A tryptophan near the start of the target's chain is the most distinctive residue of this site, a largely helical surface where aromatic and aliphatic side chains sit among charged ones. The target is a post-transcriptional regulator from Salibacterium, and the binder is a 90-residue minibinder with three helices. Every structure and binding outcome here is computed, not measured.

Target: MNAFKEQWIKYKIAEMRPEDILQYARVFGVPMMPEEAAVILHVVQTHSWSIDDASTHQPVFNAIQKNVSPETFQAVKQLYHQYMT

Starting binder: NEEEEEEEIRLAKKILEAIFEEAEENGVSESQIEKMRELLRRVMRFVEEEEEEEGDEEEKKRRIDIALLPLILFLQFMLDKALDEKKKKN

Each variant is compared with the parent, the best design so far. Edited residues belong to the binder, and the residues they touch belong to the target.

Leu69Val shortens a third-helix residue that rests on target Trp8, Ile9 and Lys12. Honestly, the mutant looks like an improvement in predicted binding, and it becomes the parent. Valine keeps Trp8 and Lys12 and trades Ile9 for Met16, so a compact side chain may fit this spot more comfortably.

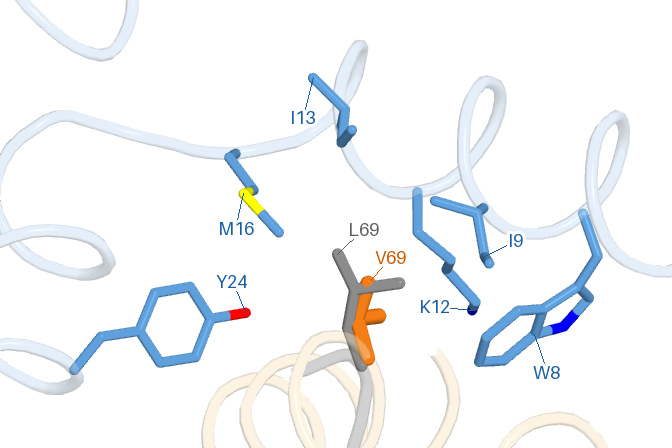
Leu69Val near target Trp8, Lys12 and Met16, with the old side chain gray, the new one orange and target residues blue. In every panel, a dashed line is a polar contact in that particular model; the text counts only contacts that most of the models share.

In Ile66Ala+Ala67Ile+Lys81Glu, the isoleucine being replaced touches Met16, Asp20 and Tyr24, the alanine grazes Gln23 and Tyr24, and the lysine hydrogen-bonds to Thr85's backbone. This variant is predicted to bind far less strongly and is dropped. Ile67 gains Tyr24, but Ala66 keeps only Asp20 and Glu81 has no lasting contact, probably a net loss of grip.

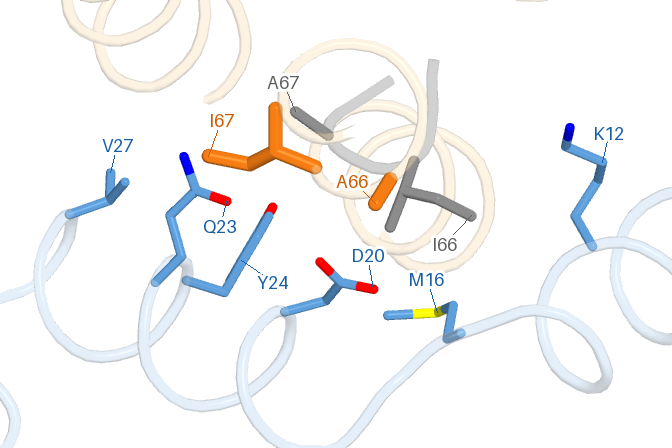
Ile66Ala+Ala67Ile near target Met16, Asp20 and Tyr24.

Glu59Arg+Asp65Thr+Pro70Thr replaces the salt-bridge partners of Arg17 and Lys12, along with a proline against Tyr24. What it produces is much weaker predicted binding, so the parent stays. Thr70 still meets Tyr24, but both bridges vanish, and placing arginine near the target's Arg17 may add repulsion.

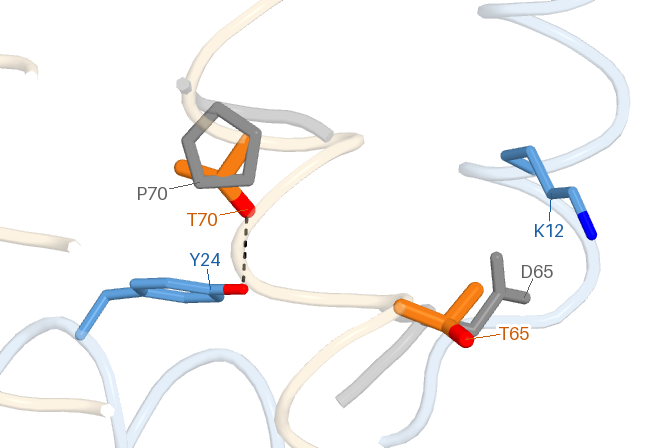
Asp65Thr+Pro70Thr beside target Lys12 and Tyr24.

Ile15Phe+Leu39Pro+Arg42Lys moves to the first two helices. Ile15 touches Trp8, Leu39 touches Phe28 and Tyr83, and Arg42 lies on Phe28 while hydrogen-bonding to Val27's backbone. The set is a predicted gain for binding and is carried forward. Phe15 spans Phe4, Lys5 and Trp8, while Pro39 and Lys42 retain the packing without that hydrogen bond. Broader aromatic contact is a plausible reason, though no edit is isolated.

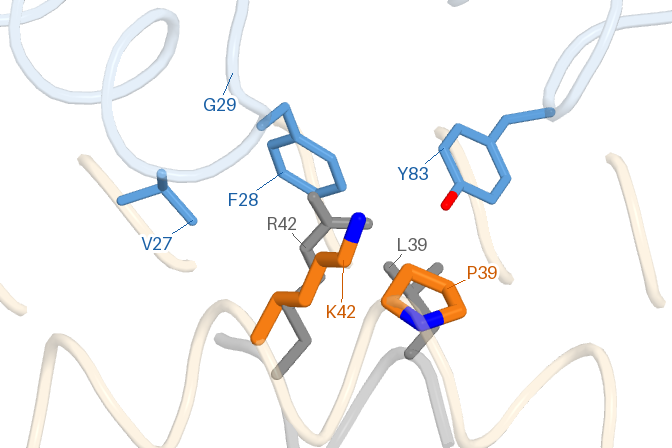
Leu39Pro+Arg42Lys near target Val27, Phe28 and Tyr83.

Lys42Gly+Val43Leu+Arg63Leu+Pro70Ile alters residues that touch, in order, Phe28, Tyr24 and Phe28, the edge of Asp20, and Met16 and Tyr24. It appears to impair predicted binding severely and is discarded. The model cannot place this binder reliably, so there are no new contacts to explain the result.

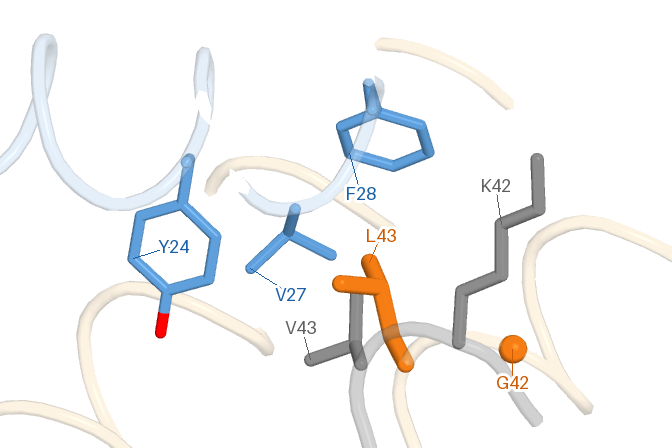
Lys42Gly+Val43Leu with target Tyr24, Val27 and Phe28.

Before Glu8Asp+Ile66Met+Pro70Leu+Asp80Asn, Glu8 pairs with Lys12, Ile66 touches Met16 and Asp20, Pro70 touches Met16 and Tyr24, and Asp80 sits near the like-charged Asp52. The mutant looks like an improvement in the model and becomes the parent. Asp8 keeps the salt bridge and hydrogen-bonds to Trp8, Met66 adds Lys12 and Glu15, Leu70 adds Ile21, and Asn80 hydrogen-bonds to Asp52. Fuller packing and relieved repulsion could both contribute.

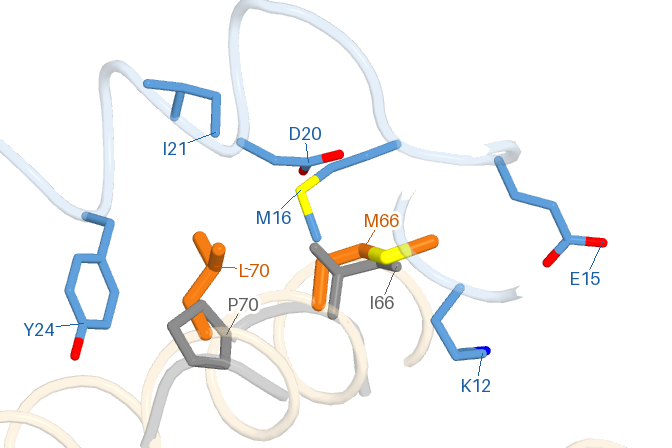
Ile66Met+Pro70Leu among target Met16, Asp20, Ile21 and Tyr24.

Phe74Met removes a third-helix ring from Leu79, Tyr83 and Met84. The variant is expected to bind about as strongly and is not kept. Methionine turns toward Tyr24 and Phe28, apparently exchanging one hydrophobic patch for another.

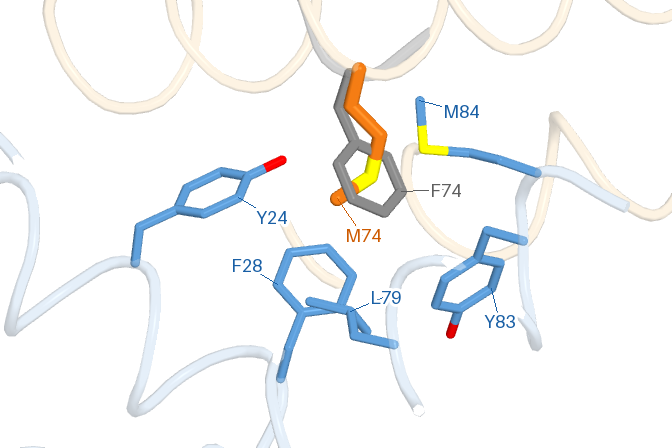
Phe74Met with target Tyr24, Phe28, Leu79, Tyr83 and Met84.

Phe15Trp+Met66Asn+Leu70Trp changes the ring on Phe4, Lys5 and Trp8, plus the two residues flanking Met16. The result is weaker predicted binding, and the parent stands. Trp15 keeps the same partners and Trp70 adds Ile13, while Asn66 hydrogen-bonds to Asp20 but loses Lys12 and Glu15. Crowding or the more polar residue at 66 may outweigh the new contacts.

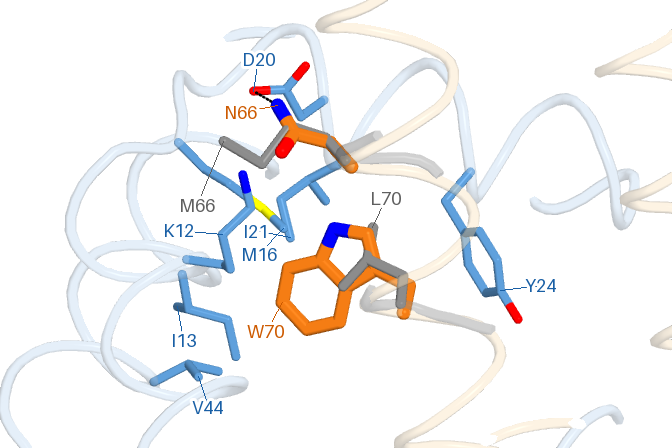
Met66Asn+Leu70Trp near target Ile13, Met16, Asp20 and Tyr24.

In Val43Ala+Arg62Gln+Met66Arg+Gln76Leu, the outgoing valine contacts Tyr24 and Phe28, the arginine pairs with Asp20, the methionine covers Met16 and its neighbors, and the glutamine hydrogen-bonds to Lys5. This is a large predicted loss for binding and is rejected. Arg66 takes over the Asp20 bridge, close to the positive Arg17. Ala43 only grazes Val27, Gln62 loses contact and Leu76 keeps just Ile51, so the damage is probably shared.

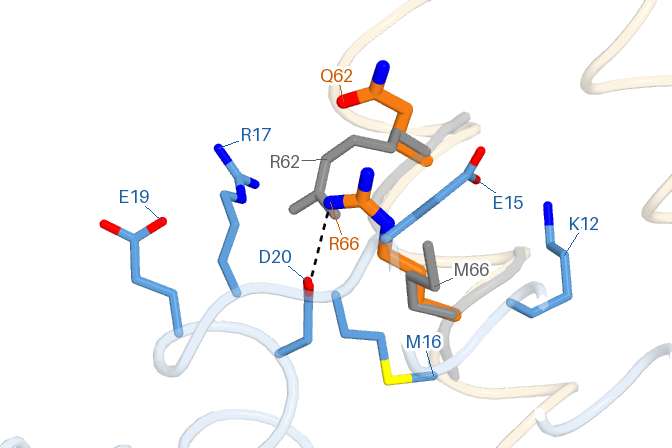
Arg62Gln+Met66Arg near target Met16, Arg17 and Asp20.

Phe15Met+Glu38Gly+Val69Ile+Phe74Leu edits two residues on Trp8 (15 and 69) and two on Tyr83 (38 and 74). It appears to have little effect on predicted binding and is not adopted. Ile69 keeps valine's partners, but Met15 loses Phe4, Gly38 loses the hydrogen bond to Tyr83, and Leu74 merely brushes Tyr24 and Phe28. Those contacts may be dispensable, or offset by new backbone hydrogen bonds elsewhere.

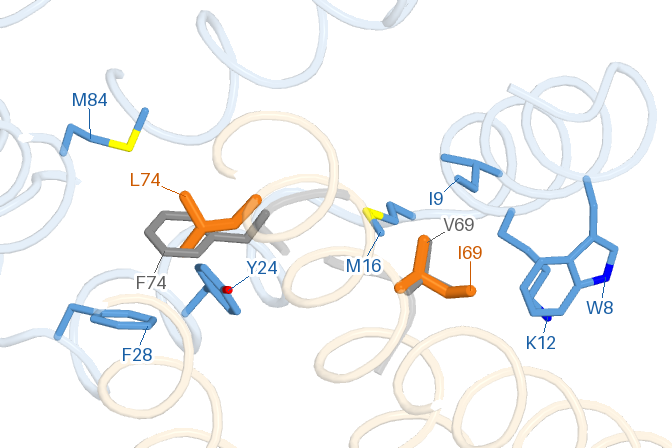
Val69Ile+Phe74Leu with target Trp8, Lys12, Tyr24 and Phe28.

Arg63Gln changes a third-helix residue that only skims Asp20 and Gln23. Honestly, the prediction looks like a wash, and the parent stays. Glutamine makes no lasting contact, suggesting that this position contributes little.

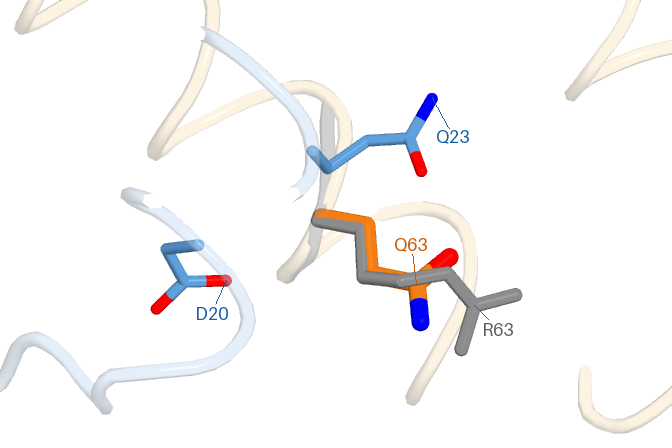
Arg63Gln beside target Asp20 and Gln23.

Phe77Trp enlarges a ring lying against His57 and Met84. The variant is predicted to bind about as strongly and is left behind. Tryptophan keeps Met84 and swaps His57 for Phe61 and Tyr80, so there seems to be room but no net benefit.

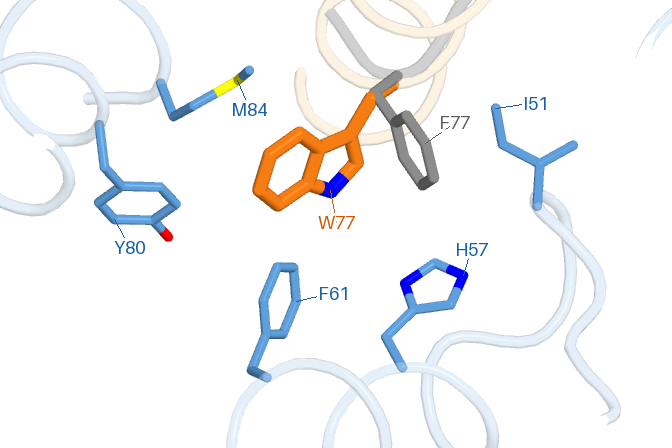
Phe77Trp among target His57, Phe61, Tyr80 and Met84.

Arg62Asp+Gln76Ile+Met78Val replaces the salt-bridge partner of Asp20, the hydrogen-bond partner of Lys5, and a residue on Tyr83 and Met84. It produces weaker predicted binding and is dropped. Asp62 now faces a like charge in Asp20, Ile76 cannot bond to Lys5, and Val78 loses Tyr83. Any of these could be responsible.

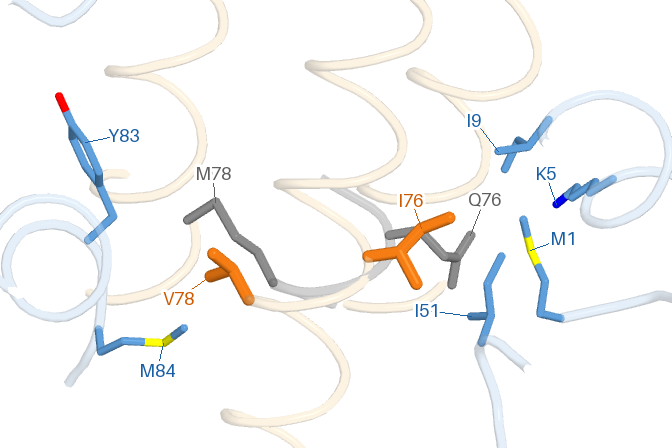
Gln76Ile+Met78Val near target Lys5, Ile51, Tyr83 and Met84.

Phe15Asp+Glu38Asn+Pro39Ile+Val69Trp again changes positions 15 and 69 on Trp8, along with two second-helix residues on Tyr83. It is a heavy predicted loss for binding and is discarded. The binder shifts, Asp15 loses contact and binder Asp8 releases Trp8 and Lys12, although Asn38 and Ile39 keep their partners. A charge at 15 and bulk at 69 probably disrupt the fit around Trp8.

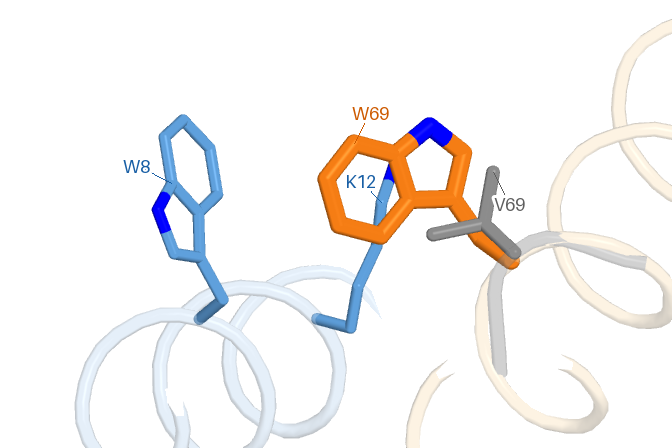
Val69Trp at target Trp8 and Lys12, with the old binder laid onto the new pose.

In Leu11Asn+Glu38Leu+Phe74Ile+Phe77Leu, the original residues touch, in order, Phe4 and Trp8, Tyr83, the patch from Leu79 to Met84, and His57 and Met84. The set appears to impair predicted binding and is not kept. Asn11 loses Phe4, Leu77 loses His57, and Leu38 and Ile74 make only glancing contacts. Similar losses at 38 and 74 were tolerated earlier, which tentatively points to 11, 77 or their combined effect.

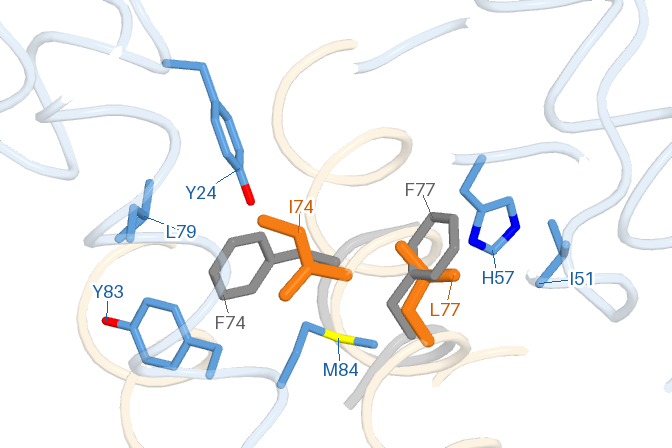
Phe74Ile+Phe77Leu near target Tyr24, His57, Tyr83 and Met84.

Ala18Glu+Ile33Val+Asp65Leu+Lys81Ala changes two residues with no lasting target contact, an aspartate that grazes Lys12, and a lysine on Met84. The mutant looks like an improvement in predicted binding and becomes the parent. Glu18 and Val33 remain off the interface, Ala81 keeps Met84, and Leu65 settles against Trp8 and Lys12. That added hydrophobic cover is the likeliest reason, though it is not tested alone.

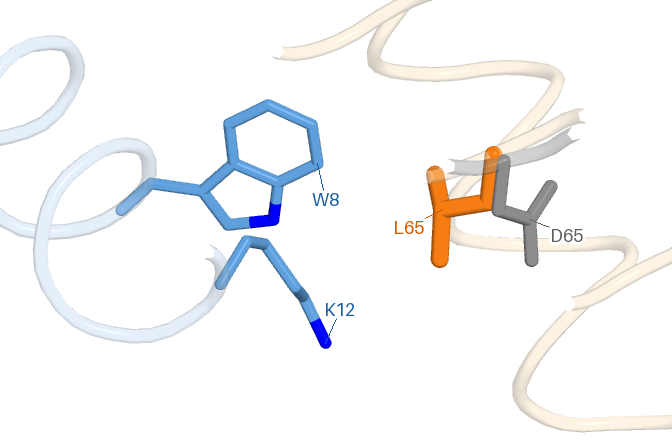
Asp65Leu against target Trp8 and Lys12.

This last variant is the best overall, with a confidently modelled interface and much stronger predicted binding than the start.

Final binder: NEEEEEEDIRLAKKFLEEIFEEAEENGVSESQVEKMREPLRKVMRFVEEEEEEEGDEEEKKRRILMALVLLILFLQFMLNAALDEKKKKN

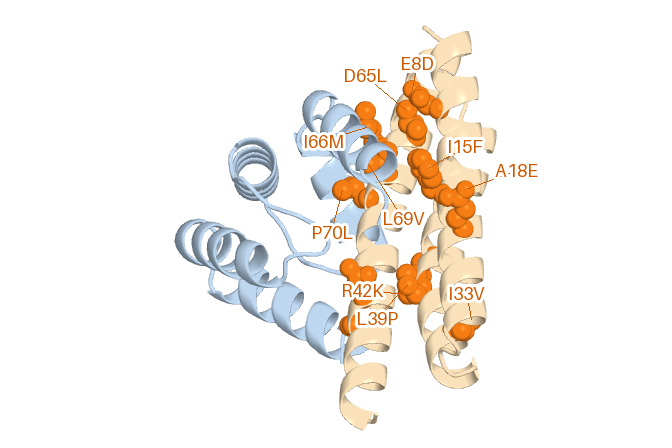
The final complex, with the target pale blue, the binder pale orange and side chains that differ from the start as orange spheres.

The predictions favor surrounding target Trp8 with hydrophobic side chains: binder Leu11, Phe15, Leu65, Ile72 and a compact Val69. They favor flexible, medium-sized nonpolar residues at 66 and 70 over target Met16 and Tyr24, and retaining binder Pro39, Lys42 and Val43 against target Phe28. Near target Met84, binder position 77 accepts either phenylalanine or tryptophan, and 74 tolerates methionine.

Around this packing, the favored polar pairs, binder first, are Asp8 with Lys12, Glu59 with Arg17, Arg62 with Asp20, Gln76 with Lys5 and Asn80 with Asp52. The predictions argue against reversing the charges at 59 or 62, placing a charge at 15, shrinking 43 or 66 to alanine, and putting tryptophan at 69 or 70. These cautions come from combined edits, so each is less certain on its own.